# Mutating a nanobody against a 2Fe-2S ferredoxin-type domain-containing protein

Target sequence: MSSQHLVTFKPDNRSIAVRPGTTLLDASRRARVNIRTRCGGVAGCLMCKVHVAEDQAAFLQPPTVAETHKLGGLLSEGIRLSCQARTNGDVTVSVPEDPLKAAIRKKLAEQQEDDWFN

Starting nanobody sequence: EVQLVESGGGLVQPGRSLTLSCAASGFDFDYNVMGWYRQAPGKQRELVAAISYDSTYYADSVKGRFTISRDNAKNSIYLQMNSLRPEDTALYYCAIISFPFGSFPGSKLYIYWGQGTQVTVSS

Folding the sequences together gives this model.
């Protein structure tokens, strides 16, 4: 059986072919895509988040028990833990930006509680 | 419930130093950005310094004079302000910048503000 799964990481558009069931974190290491971890990839933290668009979700294995416990409602927003999420097909996922860079780049509004008002 | 309490502001002469402190409570801050903003009268609020888990940022106007630091055991950040100038006069706010869904392109962020501590640099 010589099947492989192609994992593509946005926004860099780097790709890597991996064995089926490889974690997104392992794939990222092989593709030289930086995903931060604090717990070493054992679902002990939430730093290894990736976003999976709705039309890509079927190409990952279902959320693990650890993902369900750590992420809760974030799972319904398309968030997965790259140390837990395993390929189930060719998949494209988005890697988060460094939060400090993101904070600096975004025009920081003075809003304190709501997430969508202009 | 998130609370941010700033302290350390005051009236000082030009060239002197102050240390601002901000104690945070109400959630786990390990993965958030914390920082200091300031607002002078009639001006927009500006980011002065920020710290994440392993990196820092400084506005050009304060580089080399201000140092941000973090004490995880106390859930606190500090701003050491040296060589203070009259143009540093402002209300200084501690802030937490949170990305609950992660810092992805197009993702939302939320800012939690303290009440501010006044710094006045005047002869």
């Amino acid at each position: 059986m010589s099947s492989q799964h192609l994992v593509t990481f946005k926004p860099d558009n780097r790709s890597i072919a991996v064995r089926p069931g490889t974690t997104l974190l392992d794939a990222s290491r092989r593709a030289r895509v930086n995903i931060r971890t604090r717990c070493g990839g054992v679902a002990g933290c939430l730093m290894c988040k990736v976003h999976v668009a709705e039309d890509q979700a079927a190409f990952l294995q279902p959320p693990t028990v650890a993902e369900t416990h750590k992420l809760g409602g974030l799972l319904s927003e398309g968030i997965r833990l790259s140390c837990q999420a395993r390929t189930n097909g060719d998949v494209t996922v988005s890697v988060p930006e460094d939060p400090l860079k993101a904070a600096i780049r975004k025009k920081l509004a003075e809003q304190q509680e709501d997430d969508w008002f202009n | 419930e998130v609370q941010l309490v700033e302290s350390g502001g005051g009236l000082v002469q030009p060239g002197r130093s102050l240390t601002l402190s901000c104690a945070a409570s109400g959630f786990d801050f390990d993965y958030n950005v914390m920082g200091w903003y300031r607002q002078a009268p009639g001006k927009q609020r500006e980011l002065v310094a920020a710290i994440s888990y392993d990196s820092t940022y400084y506005a050009d106007s304060v580089k080399g004079r201000f140092t941000i630091s973090r004490d995880n055991a106390k859930n606190s950040i500090y701003l050491q302000m040296n060589s203070l100038r009259p143009e540093d006069t402002a209300l200084y706010y501690c802030a937490i910048i949170s990305f609950p869904f992660g810092s992805f392109p197009g993702s939302k962020l939320y800012i939690y503000w303290g009440q501010g501590t006044q710094v006045t640099v005047s002869s």

The site on this ferredoxin-type target includes a basic loop (R36, R38), a largely hydrophobic patch (V50, H51, I79, V95, P96) and a helix beginning at P99. Initially, binder D30 and D54 pair with the arginines, binder F104 covers the patch, and binder V33, Y57 and F99 lie against the helix. Numbering runs sequentially along each chain rather than following an antibody scheme.

All structures and binding effects here are computed, not measured, and may be mistaken. Each candidate adds mutations to the baseline, the best nanobody so far.

1. F104L + K108Y + Y110R scores below the starting design. No reliable pose emerges, so the new contacts are unknown. Of the replaced residues, only F104 has substantial target contacts. Leucine may cover the hydrophobic patch less fully, though the other mutations could contribute.

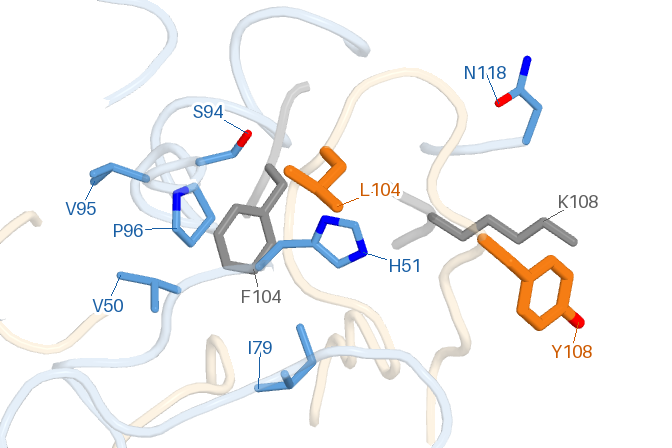
F104L + K108Y near target V50, H51, I79 and P96, with old side chains gray, new ones orange and target residues blue. Here and below, any dashes link polar atoms that lie close in one sampled model; the text follows the consensus of the predictions, so the two can differ.

2. Y57E + S103G + Y110K ranks lower, and its placement is uncertain. In the baseline, binder Y57 rests on target L100 and I104, while binder S103 hydrogen-bonds to the backbone of target E97. Glutamate probably suits that nonpolar surface poorly, and glycine may loosen CDR3.

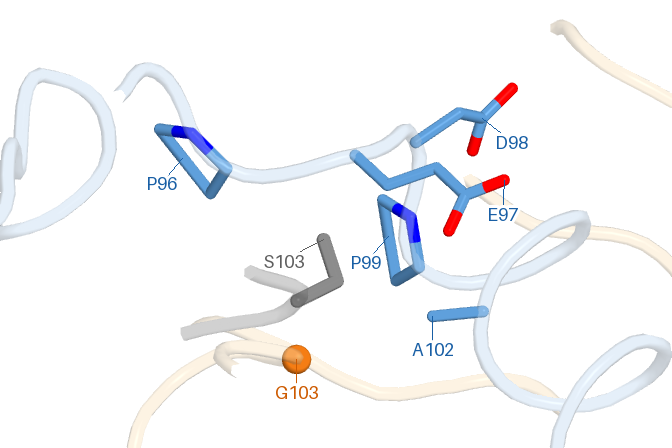
S103G beside target P96, E97 and P99.

3. L109Y + I111L increases predicted affinity and becomes the baseline. Binder Y109 keeps the contact with target K106, while position 111, previously at the fringe, reaches target W116. The pose shifts, and binder Y31 gains a hydrogen bond to the backbone of target M47, although other contacts are lost. The benefit may come from this repositioning and cannot be assigned to either mutation.

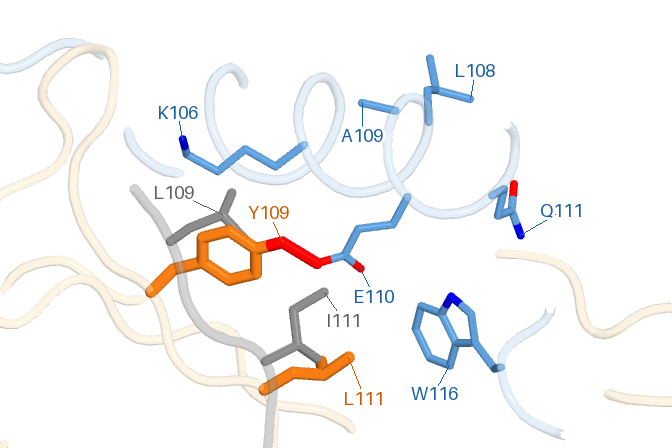
L109Y + I111L with target K106, E110 and W116.

4. F29W + Y31W + L111V scores above the baseline and replaces it. Binder Y31 meets target M47 and P96; in a shifted pose, W31 also reaches L46, K49 and P99, and hydrogen-bonds to the backbone of L46 instead of M47. Neither W29 nor V111 touches the target consistently. The broader ring at position 31 is therefore the likeliest cause, though it is not tested alone.

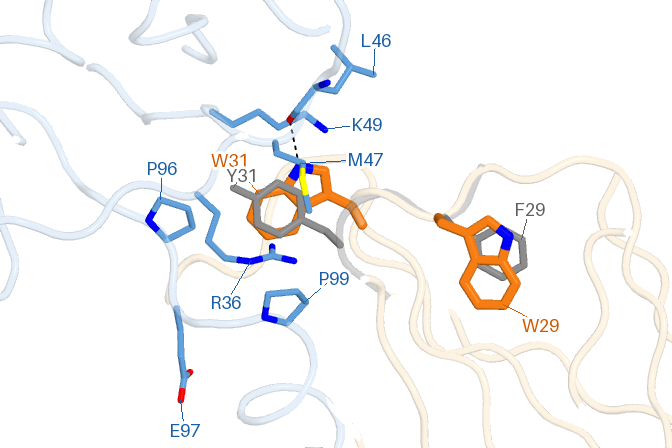
Y31W + F29W with target L46, M47, K49 and P96.

5. With D28T + D54G + S103A, predicted affinity decreases. Binder position 28 gives up only a marginal contact. Binder A103 lacks the serine hydroxyl but keeps the backbone hydrogen bond to target E97 and packs against that residue. D54G removes the salt bridge to target R36, plausibly costing more than it saves in repulsion from target D98.

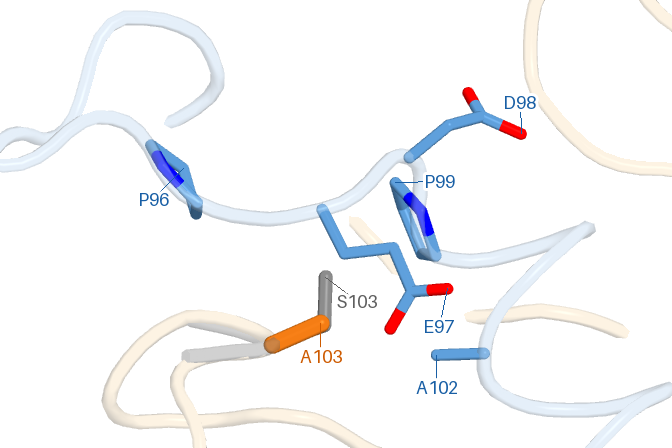
S103A beside target E97, D98 and A102.

6. D28T + F101Y + S103A ranks higher and is carried forward. Binder Y101 lies against target L74 and E77, as phenylalanine does, and binder W31 gains a hydrogen bond to the backbone of target M47. Since candidate 5 shares the other two mutations, the difference between these candidates lies in keeping D54, adding Y101, or both. Tyrosine may suit the partly polar surface, but no new contact confirms this.

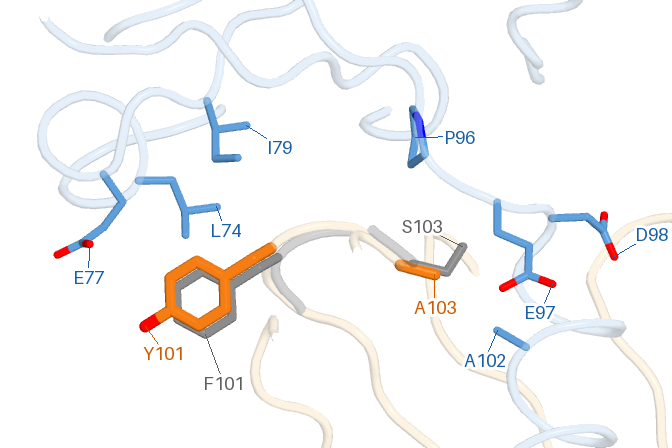
F101Y + S103A with target L74, E77 and E97.

7. V33A + A103G scores far below the baseline, and the pose shifts. Shortened binder residue 33 still touches target P99 and L100 but no longer reaches target A103. At the binder's own position 103, glycine loses the backbone hydrogen bond to target E97. Thinner packing and a more flexible loop could both contribute.

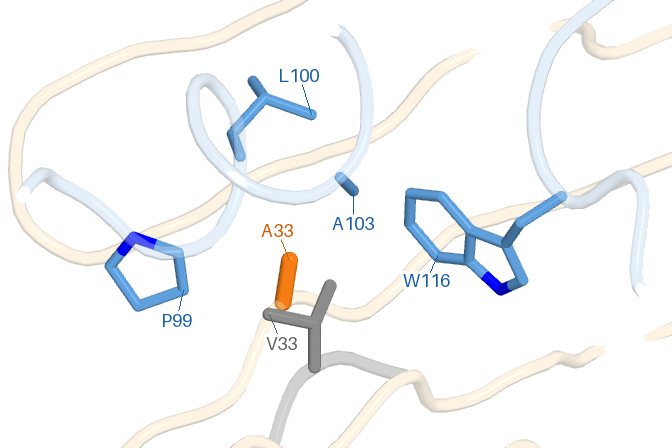
V33A facing target P99, L100 and A103.

8. I51L + P100S + Y101W sharply decreases predicted affinity. Binder W101 exchanges target L74 for H51 and I79 and hydrogen-bonds to E77, while binder position 51 remains peripheral. P100S, however, loses a backbone hydrogen bond to target K49. Proline may hold CDR3 in a shape that matters more than the added contacts.

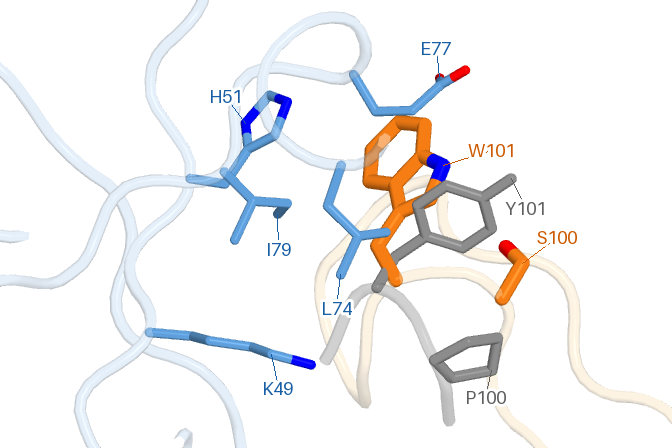
Y101W + P100S near target K49, H51, E77 and I79.

9. W31Y + A103G + Y109L ranks far lower. Binder Y31 bonds to the backbone of target E97 but gives up tryptophan's hydrogen bonds to L46 and M47 and its contact with K49. Binder G103 retains only its backbone bond to target E97, and L109 cannot reproduce tyrosine's hydrogen bond to target E110. These losses may add up.

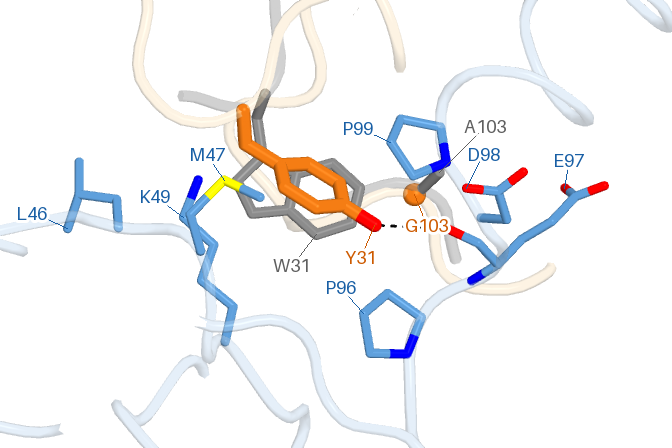
W31Y + A103G with target L46, M47, K49 and E97.

10. A50Y + S52F + Y53D scores about level with the baseline, which stays in place. The new rings bring previously peripheral positions onto the target helix, and binder D53 replaces tyrosine's packing with salt bridges to target R36 and R38. Meanwhile, binder D54 loses target R36 and binder Y57 loses target L100. The new contacts seem largely to substitute for existing ones.

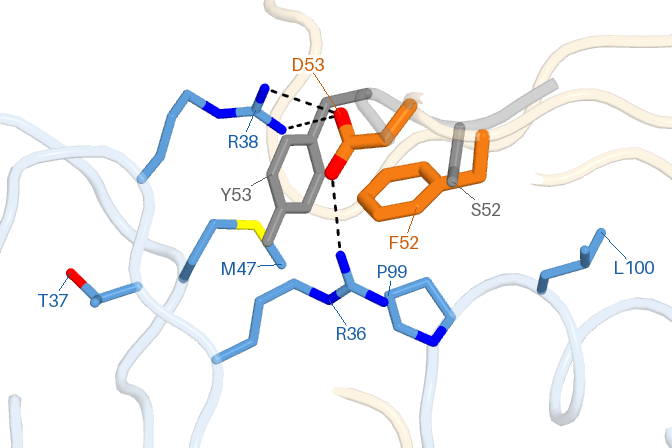
Y53D + S52F near target R36, R38, M47 and P99.

11. For V33Y + S55D + A103K, predicted affinity decreases greatly, and no dependable pose is found. In the baseline, the binder's small V33 and A103 sit against the target helix and E97, respectively, so long replacements may not fit. Binder S55 only grazes the target, and its mutation's role is unclear.

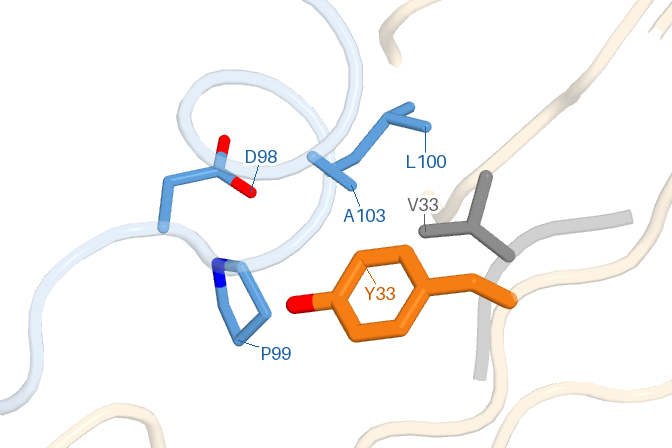
V33Y beside target P99, L100 and A103.

12. D54G + A103G + Y109F ranks much lower. Each mutation removes a polar interaction: in order, the salt bridge to target R36, the backbone bond to E97 and the hydrogen bond to E110. Binder F109 keeps target K106 and adds L108, apparently too little to compensate.

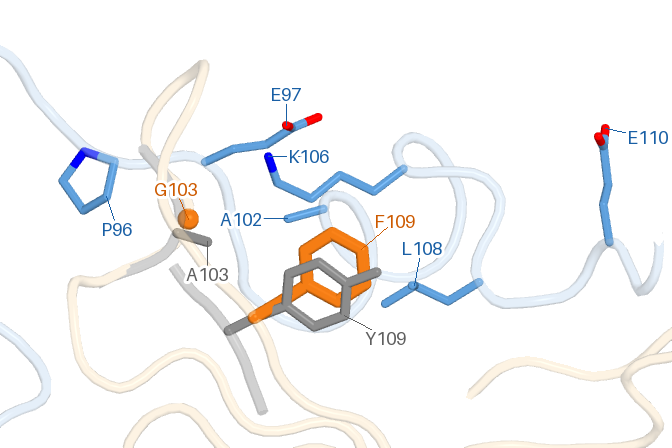
Y109F + A103G with target E97, K106, L108 and E110.

13. W31K + F104Q scores far below the baseline and cannot be placed reliably. Binder W31 and F104 normally cover adjoining surfaces that meet at target P96. Replacing both rings with flexible polar chains probably removes much of the interface's hydrophobic core.

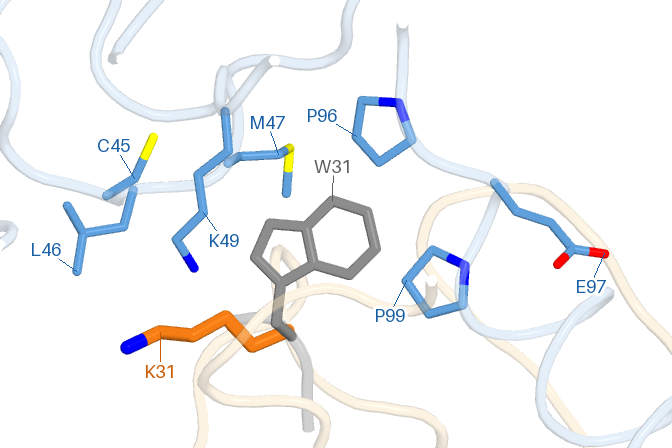
W31K near target L46, M47, K49 and P96.

14. W31Y + A103G decreases predicted affinity steeply. Binder Y31 keeps only its packing against target M47 and P96, while G103 keeps its backbone bond to target E97 but loses its packing. The pose shifts, and binder D30 switches its salt bridge from target R38 to K49. Comparison with candidate 9 shows that a large decline does not require Y109L.

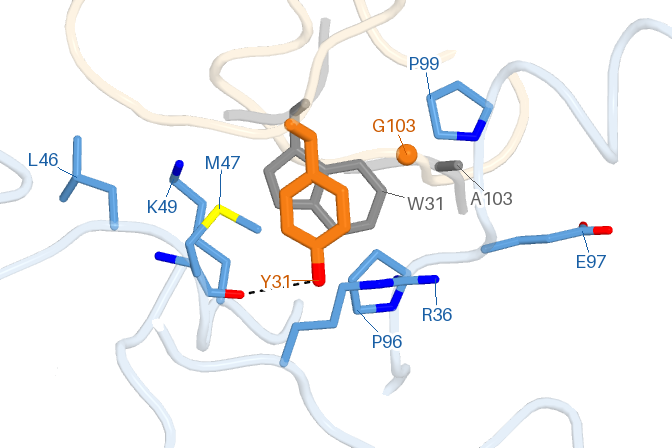
W31Y + A103G beside target M47, P96 and E97.

15. W31Y + A103V + Y109L ranks far lower. Binder V103 preserves the interactions with target E97 and adds P99 and A102. Binder Y31 retains tryptophan's packing partners but loses the hydrogen bond to target L46, and Y109L removes the one to target E110. Those losses, or valine's restricted backbone preferences, may matter, but the contacts do not fully explain so large a decline.

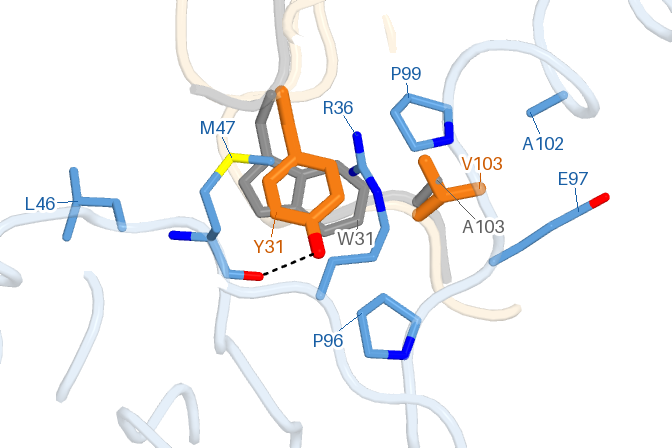
W31Y + A103V with target L46, M47, E97 and A102.

Candidate 6 is the best design overall, carrying D28T + F29W + Y31W + F101Y + S103A + L109Y + I111V relative to the start. It ranks far higher than the starting nanobody, and its interface is predicted with moderate confidence.

Final sequence: EVQLVESGGGLVQPGRSLTLSCAASGFTWDWNVMGWYRQAPGKQRELVAAISYDSTYYADSVKGRFTISRDNAKNSIYLQMNSLRPEDTALYYCAIISFPYGAFPGSKYYVYWGQGTQVTVSS

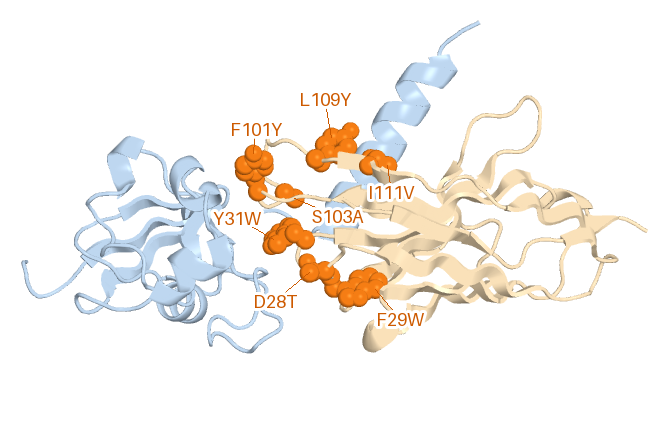
The final complex, with the target pale blue, the binder pale orange and side chains that differ from the start as orange spheres.

For this target, the predictions favor two aromatic anchors on the binder: W31, which packs around target M47 and P96 and hydrogen-bonds to the backbone, and F104 on the hydrophobic patch. Binder V33, Y57, I97 and F99 supply nonpolar contacts along the helix. Around this core, the favored design places acidic D30 and D54 opposite target R38 and R36, Y101 against target L74 and E77, and Y109 against target K106 with a hydrogen bond to E110. In CDR3, P100 and a small residue such as alanine at 103 maintain backbone bonds to target K49 and E97.

The predictions argue against glycine at binder positions 54 and 103, smaller or more polar replacements for the anchors, changing the size of V33, and losing P100. Extra contacts that displace existing ones appear to offer little. Because every candidate combines mutations, each of these preferences remains an inference.